Interviewer: What are the target and the starting design?

Designer: The target is a NUDIX hydrolase from Thermoproteota, possibly a single domain, and the design is a 75-residue minibinder. All structures and outcomes here are computed predictions, not measurements.

Interviewer: The target sequence is MEVKVLGERTTCKGIRYSLKALTIEVDGRRFEREVLTHPGAVAILPFLDGDTVVLLRQWRPGCQCWLIEVPAGTMEPGETPDETARRELEEETGYTAERLYKVGEIYPTPGTSTEAIHLYIAEGLKEGKAHPEEDELIEVIRVPLRKAVEMVVNGEIRDAKTVALLLLAWTGKHAVG

The starting binder is RRSYFGLDPSDEDDRIVLALIVYFAAYRASGGSMSEEQKEEFIEIGERFLEKNRDNPKYAYFNELLRRIIAILRQ

Predicted starting complex, target first:
């Protein structure tokens, strides 16, 4: 079975996102699928000191709820994922990092959007010059990794990119030695 | 250099770890609305992984996590 994307057209253009109809052909048959376009995002798991991670408690309009998340943000035009990760880390937490490296990539909603989230670890945190905006909808919290993983297991942390980063970080902290 | 993703995609067991983590992240994001078929698939793959790897120190942290996840999905 071979799938071909023959073309696309914009069906609705919002403030930040566009809805497109893709024309798809499978074994000579054609049909359309709707996809929300997204410029891409980063998510960063920052390690403050060994085993302590920096997370945000943040109100999200998509679920209209408070979530515990890693720092994250949408790529701006012309930015690379690395540039976005450094900018978003400082903007949301006030920290800069000596080491910031990509550890993976996920598609949170591949059936409905083009969003890719580039996953990062940040280490060697230092106080930066940028201040996080005073925003009653965001609180910076500091949590031991083991506790954060417990919160994932117990359902207290349920944001997909945050779960992925925390569980991967936990897995990579192998028991050697 | 510490690598929190020191998993090798060419390694079968590392691929299973990656898949199970992504699967569970989706489960949490959906508010626990994974189908019974999806839960059964996760548990089957997870138990086979544990049977093979329960004494492998590379996966000690993951195995601890995986046992707890399986218990949750069985509820």

How does it sit?

Designer: Binder helix 1 lays I21, F24 and A25 against a largely hydrophobic helical patch, including target V152, V163, L167 and L168. Binder R28 hydrogen-bonds to the backbone of target V152 and V153. Helix 3 meets target V153, W170 and T171, while the binder's loop residue F5 reaches target V103.

Interviewer: How does binding shift in the first round, with R28→M/Y61→G?

Designer: The prediction shifts downward, so the start remains the running best. Methionine keeps the arginine's nonpolar contacts but cannot make its hydrogen bonds. Glycine keeps a backbone bond to target W170 but gives up the ring that lay against it. Either loss could matter.

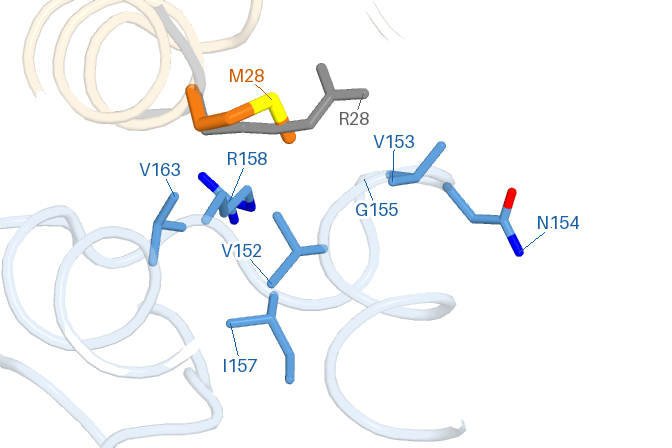
Binder edit R28→M near target V152, V153 and R158, with the old side chain gray, the new one orange and target residues blue. Throughout, dashed lines are the polar contacts of just the one model drawn; the description keeps to bonds found in a majority of the models.

Interviewer: What is the expected effect of F62→M/I72→V?

Designer: It is expected to diminish binding. In helix 3, methionine still meets target T171, but the shorter valine only grazes target V153. Binder A29 also loses its backbone bond to target R158.

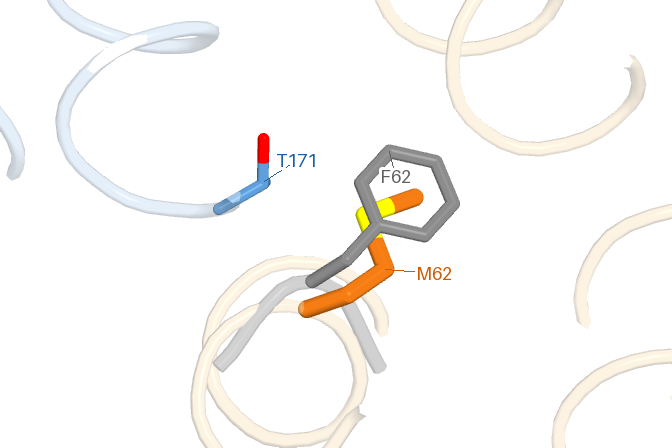
Binder edit F62→M beside target T171.

Interviewer: Briefly, R2→H/F5→M/R28→Q/K58→E?

Designer: Predicted binding is greatly impaired, with no reliable placement of the binder. Loop residues R2 and K58 hardly engaged the target, so I suspect the better-connected positions. Glutamine may be too short to reproduce R28's backbone bonds.

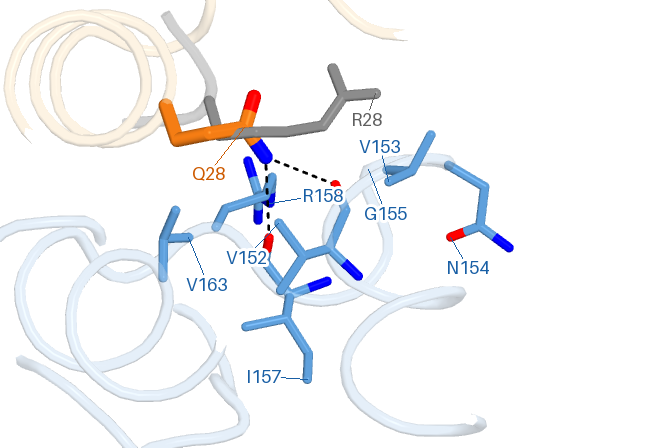
Binder edit R28→Q near target V152, V153 and R158.

Interviewer: Is R1→A/Y4→W/I21→L/Y61→S worse than the running best?

Designer: Yes, it is predicted to be worse. Binder W4 gains a backbone bond to target V103, L21 adds target T171, and S61 still meets target W170. However, binder R28 and A29 lose their contacts with target R158, which may outweigh those gains.

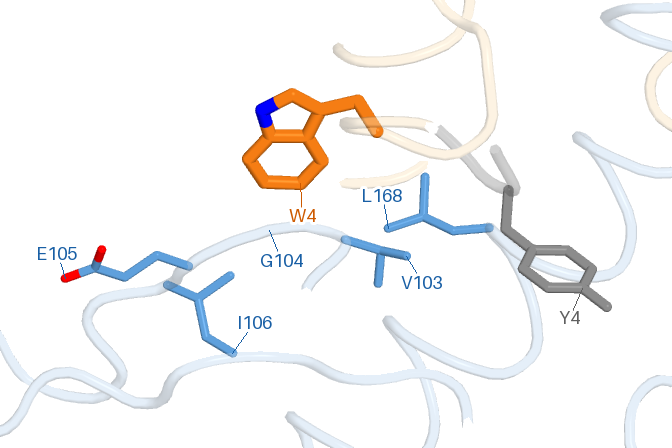
Binder edit Y4→W near target V103 and L168, with the old binder overlaid on the new pose.

Interviewer: Where does R2→A/R28→K stand?

Designer: Far behind in the prediction, without a trustworthy pose. Since binder R2 only brushed target Y101, R28 is the likelier cause. Lysine retains the charge but lacks arginine's broad guanidinium group, which can bridge neighboring backbone carbonyls.

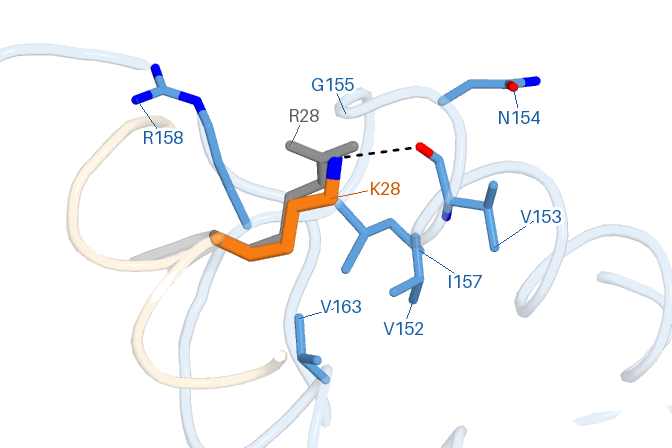
Binder edit R28→K near target V152, V153 and G155.

Interviewer: Does F5→M/I21→Y shift binding?

Designer: Sharply downward, as modelled, and the binder's position becomes uncertain. Both original residues rested against target L168. A bulky, polar-tipped tyrosine may fit poorly where I21 sat, though neither edit is isolated.

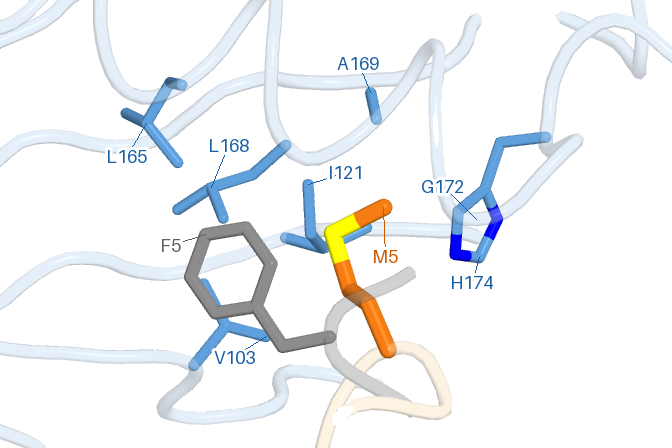
Binder edit F5→M near target V103, L165 and L168.

Interviewer: What should I expect from Y4→R/I21→K/A25→I/L65→I?

Designer: Much weaker predicted binding, and no dependable complex. Lysine brings a charge to a position facing target L167 and L168, and isoleucine adds bulk where A25 sat close to target V163. Both are plausible causes.

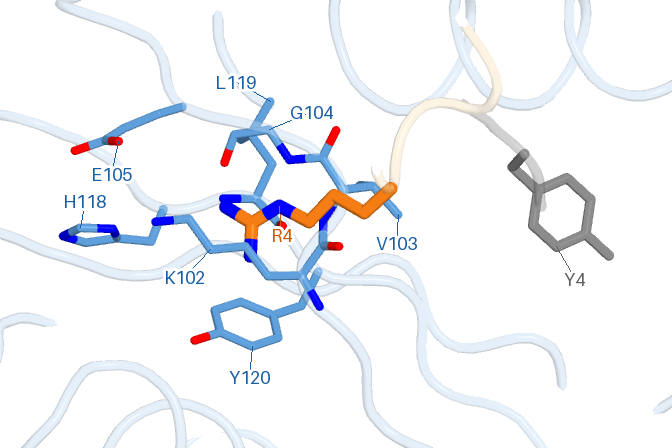
Binder edit Y4→R near target K102, V103 and E105, with the variant overlaid on the earlier pose.

Interviewer: In short, L7→K/L18→N/K58→P/R68→V?

Designer: Binding is predicted to suffer badly, with no settled pose. Binder L7 had contacted target T171, and R68 target V153. Making two leucines polar could also disturb the binder's own fold, but that is conjecture.

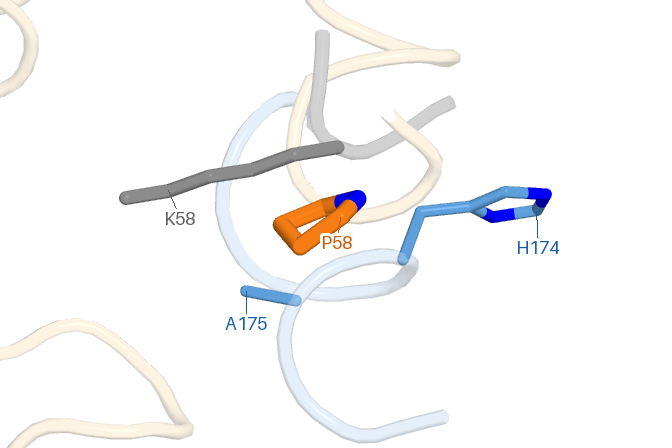
Binder edit K58→P near target H174 and A175.

Interviewer: Is R2→K/A26→Q worse?

Designer: No, it is predicted to be better and becomes the running best. Neither K2 in the loop nor Q26 in helix 1 contacts the target consistently, so the contacts don't explain the gain.

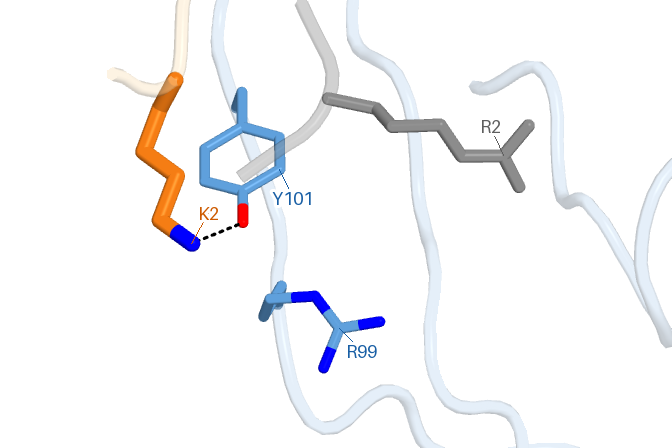
Binder edit R2→K near target R99 and Y101, with the old binder overlaid on the new pose.

Interviewer: Where does F5→L/K58→N stand against that?

Designer: Behind it in predicted binding. Binder F5 spanned target V103, I121, L168 and A169, while leucine reaches only the latter pair, probably underfilling the pocket. Position 58 stays peripheral.

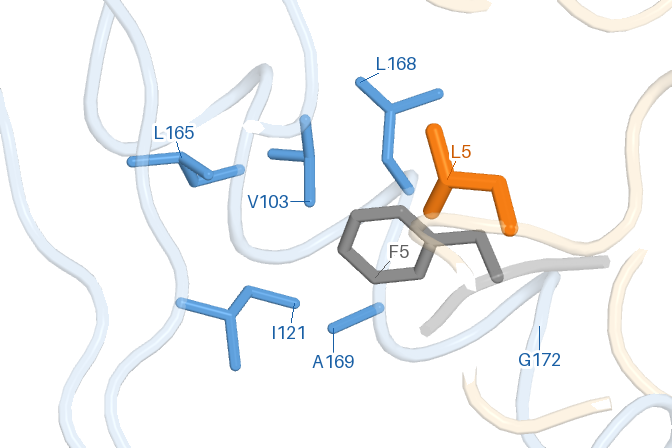
Binder edit F5→L among target V103, I121, L168 and A169.

Interviewer: How does Y4→R/F5→M/R68→H/I72→V shift things?

Designer: The prediction hardly shifts, and the running best stays. Methionine keeps F5's pocket contacts, suggesting it was not the main trouble in earlier rounds. Binder R4 moves to target Y101, while H68 and V72 merely skim target V153.

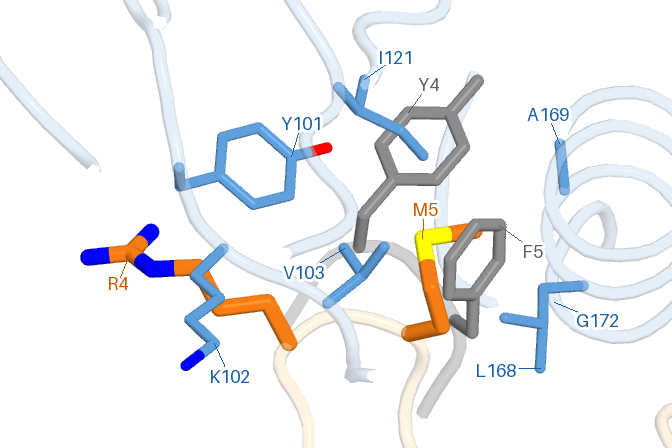
Binder edits F5→M/Y4→R near target Y101, V103, I121 and L168.

Interviewer: What is the expected effect of F5→W/A25→M/R28→E/A29→L?

Designer: Binding is expected to fall steeply, and no convincing pose emerges. Glutamate cannot donate R28's hydrogen bonds. The other edits all enlarge residues already touching the target, so crowding may contribute.

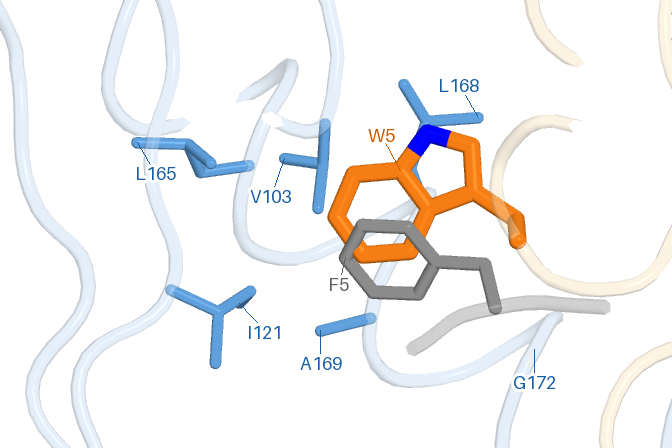
Binder edit F5→W near target V103, I121 and L168.

Interviewer: Briefly, A19→D/Y61→R?

Designer: It improves predicted binding, and both edits carry forward. Binder R61 lies along target W170 and K173 and donates a side-chain hydrogen bond to W170's backbone. D19 has no steady target contact, so R61 is the more visible explanation, though it isn't tested alone.

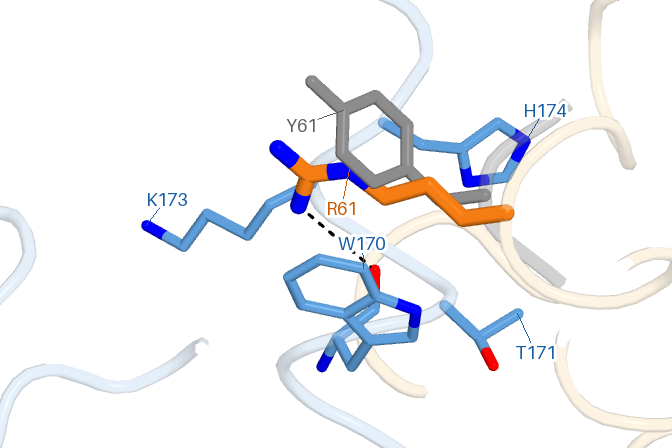
Binder edit Y61→R beside target W170, K173 and H174.

Interviewer: Is L18→W/S33→L/M34→V/R68→P worse than the running best?

Designer: No, it is modelled as better and takes over. In helix 1, L18 scarcely reached target L168, whereas the larger tryptophan covers it and target G104. Binder L33 and V34 make no lasting target contact. Proline gives up R68's salt bridge to target E150, but binder E64 pairs with target R146, and L65 gains target V149 and W170. The credit can't be divided.

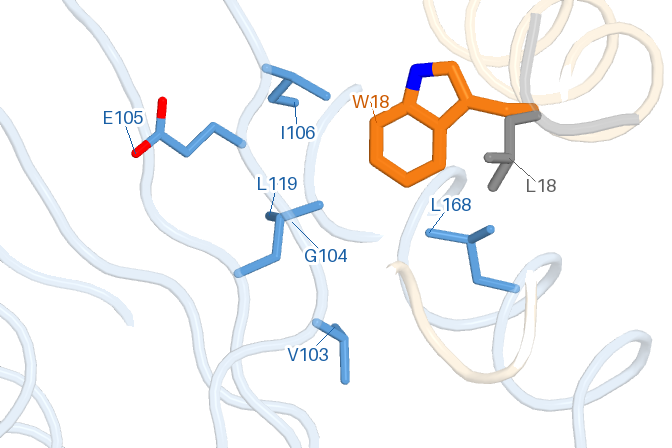
Binder edit L18→W near target G104 and L168.

Interviewer: Where does F62→S/I69→T stand?

Designer: Far behind, by prediction. Serine all but loses the ring's contact with target T171, and binder L65 loses target V149 and W170. Putting smaller, polar residues at both sites may loosen helix 3.

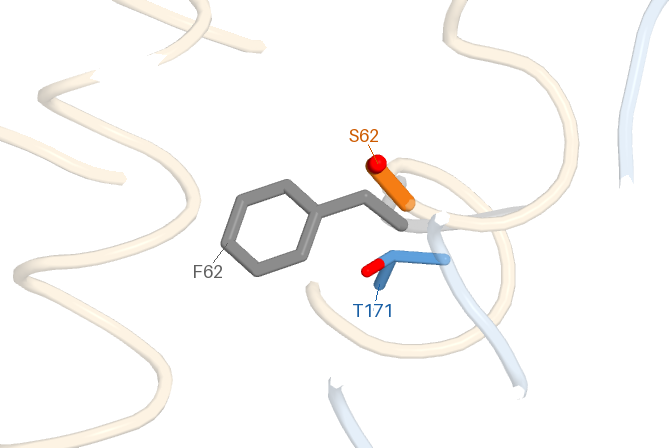
Binder edit F62→S beside target T171.

Interviewer: How does binding shift with F5→Y/A25→I?

Designer: Downward in the prediction. Tyrosine adds contacts, including a backbone bond to target V103, and isoleucine keeps alanine's neighbors. Yet binder I21 loses target A164 and L168, and R28 loses target V163. The added bulk may wedge helix 1 away.

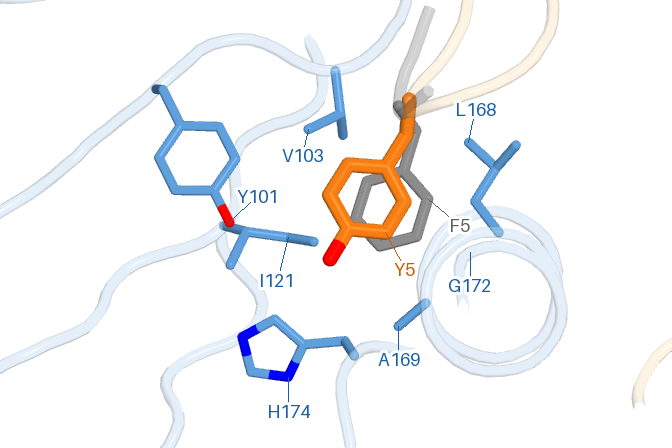
Binder edit F5→Y near target Y101, V103, I121 and L168.

Interviewer: Which design is best overall?

Designer: The one carrying R2→K/L18→W/A19→D/A26→Q/S33→L/M34→V/Y61→R/R68→P, predicted to bind far better than the start, with a confidently modelled interface.

Its sequence is RKSYFGLDPSDEDDRIVWDLIVYFAQYRASGGLVSEEQKEEFIEIGERFLEKNRDNPKYARFNELLRPIIAILRQ

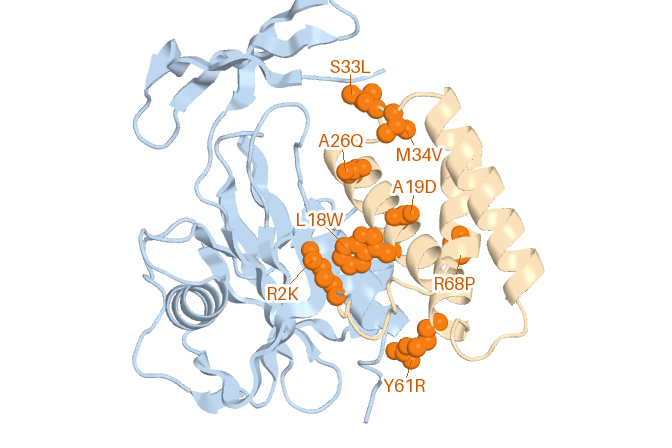
The final complex, with the target pale blue, the binder pale orange and side chains that differ from the start as orange spheres.

Interviewer: What does this target want from a binder?

Designer: The predictions favor a hydrophobic surface flanked by hydrogen bonds to the target's backbone. On the binder, that means phenylalanine or perhaps methionine at 5, tryptophan at 18, isoleucine at 21, and small alanines at 25 and 29. F24, F62 and L65 extend the nonpolar cover. Arginines at 28 and 61 supply the hydrogen bonds, and E64 pairs with target R146.

They disfavor replacing R28, even with lysine, shrinking positions 5, 61 or 62, enlarging A25, or putting a charge at 21. Every edit came with others, so these preferences remain inferences.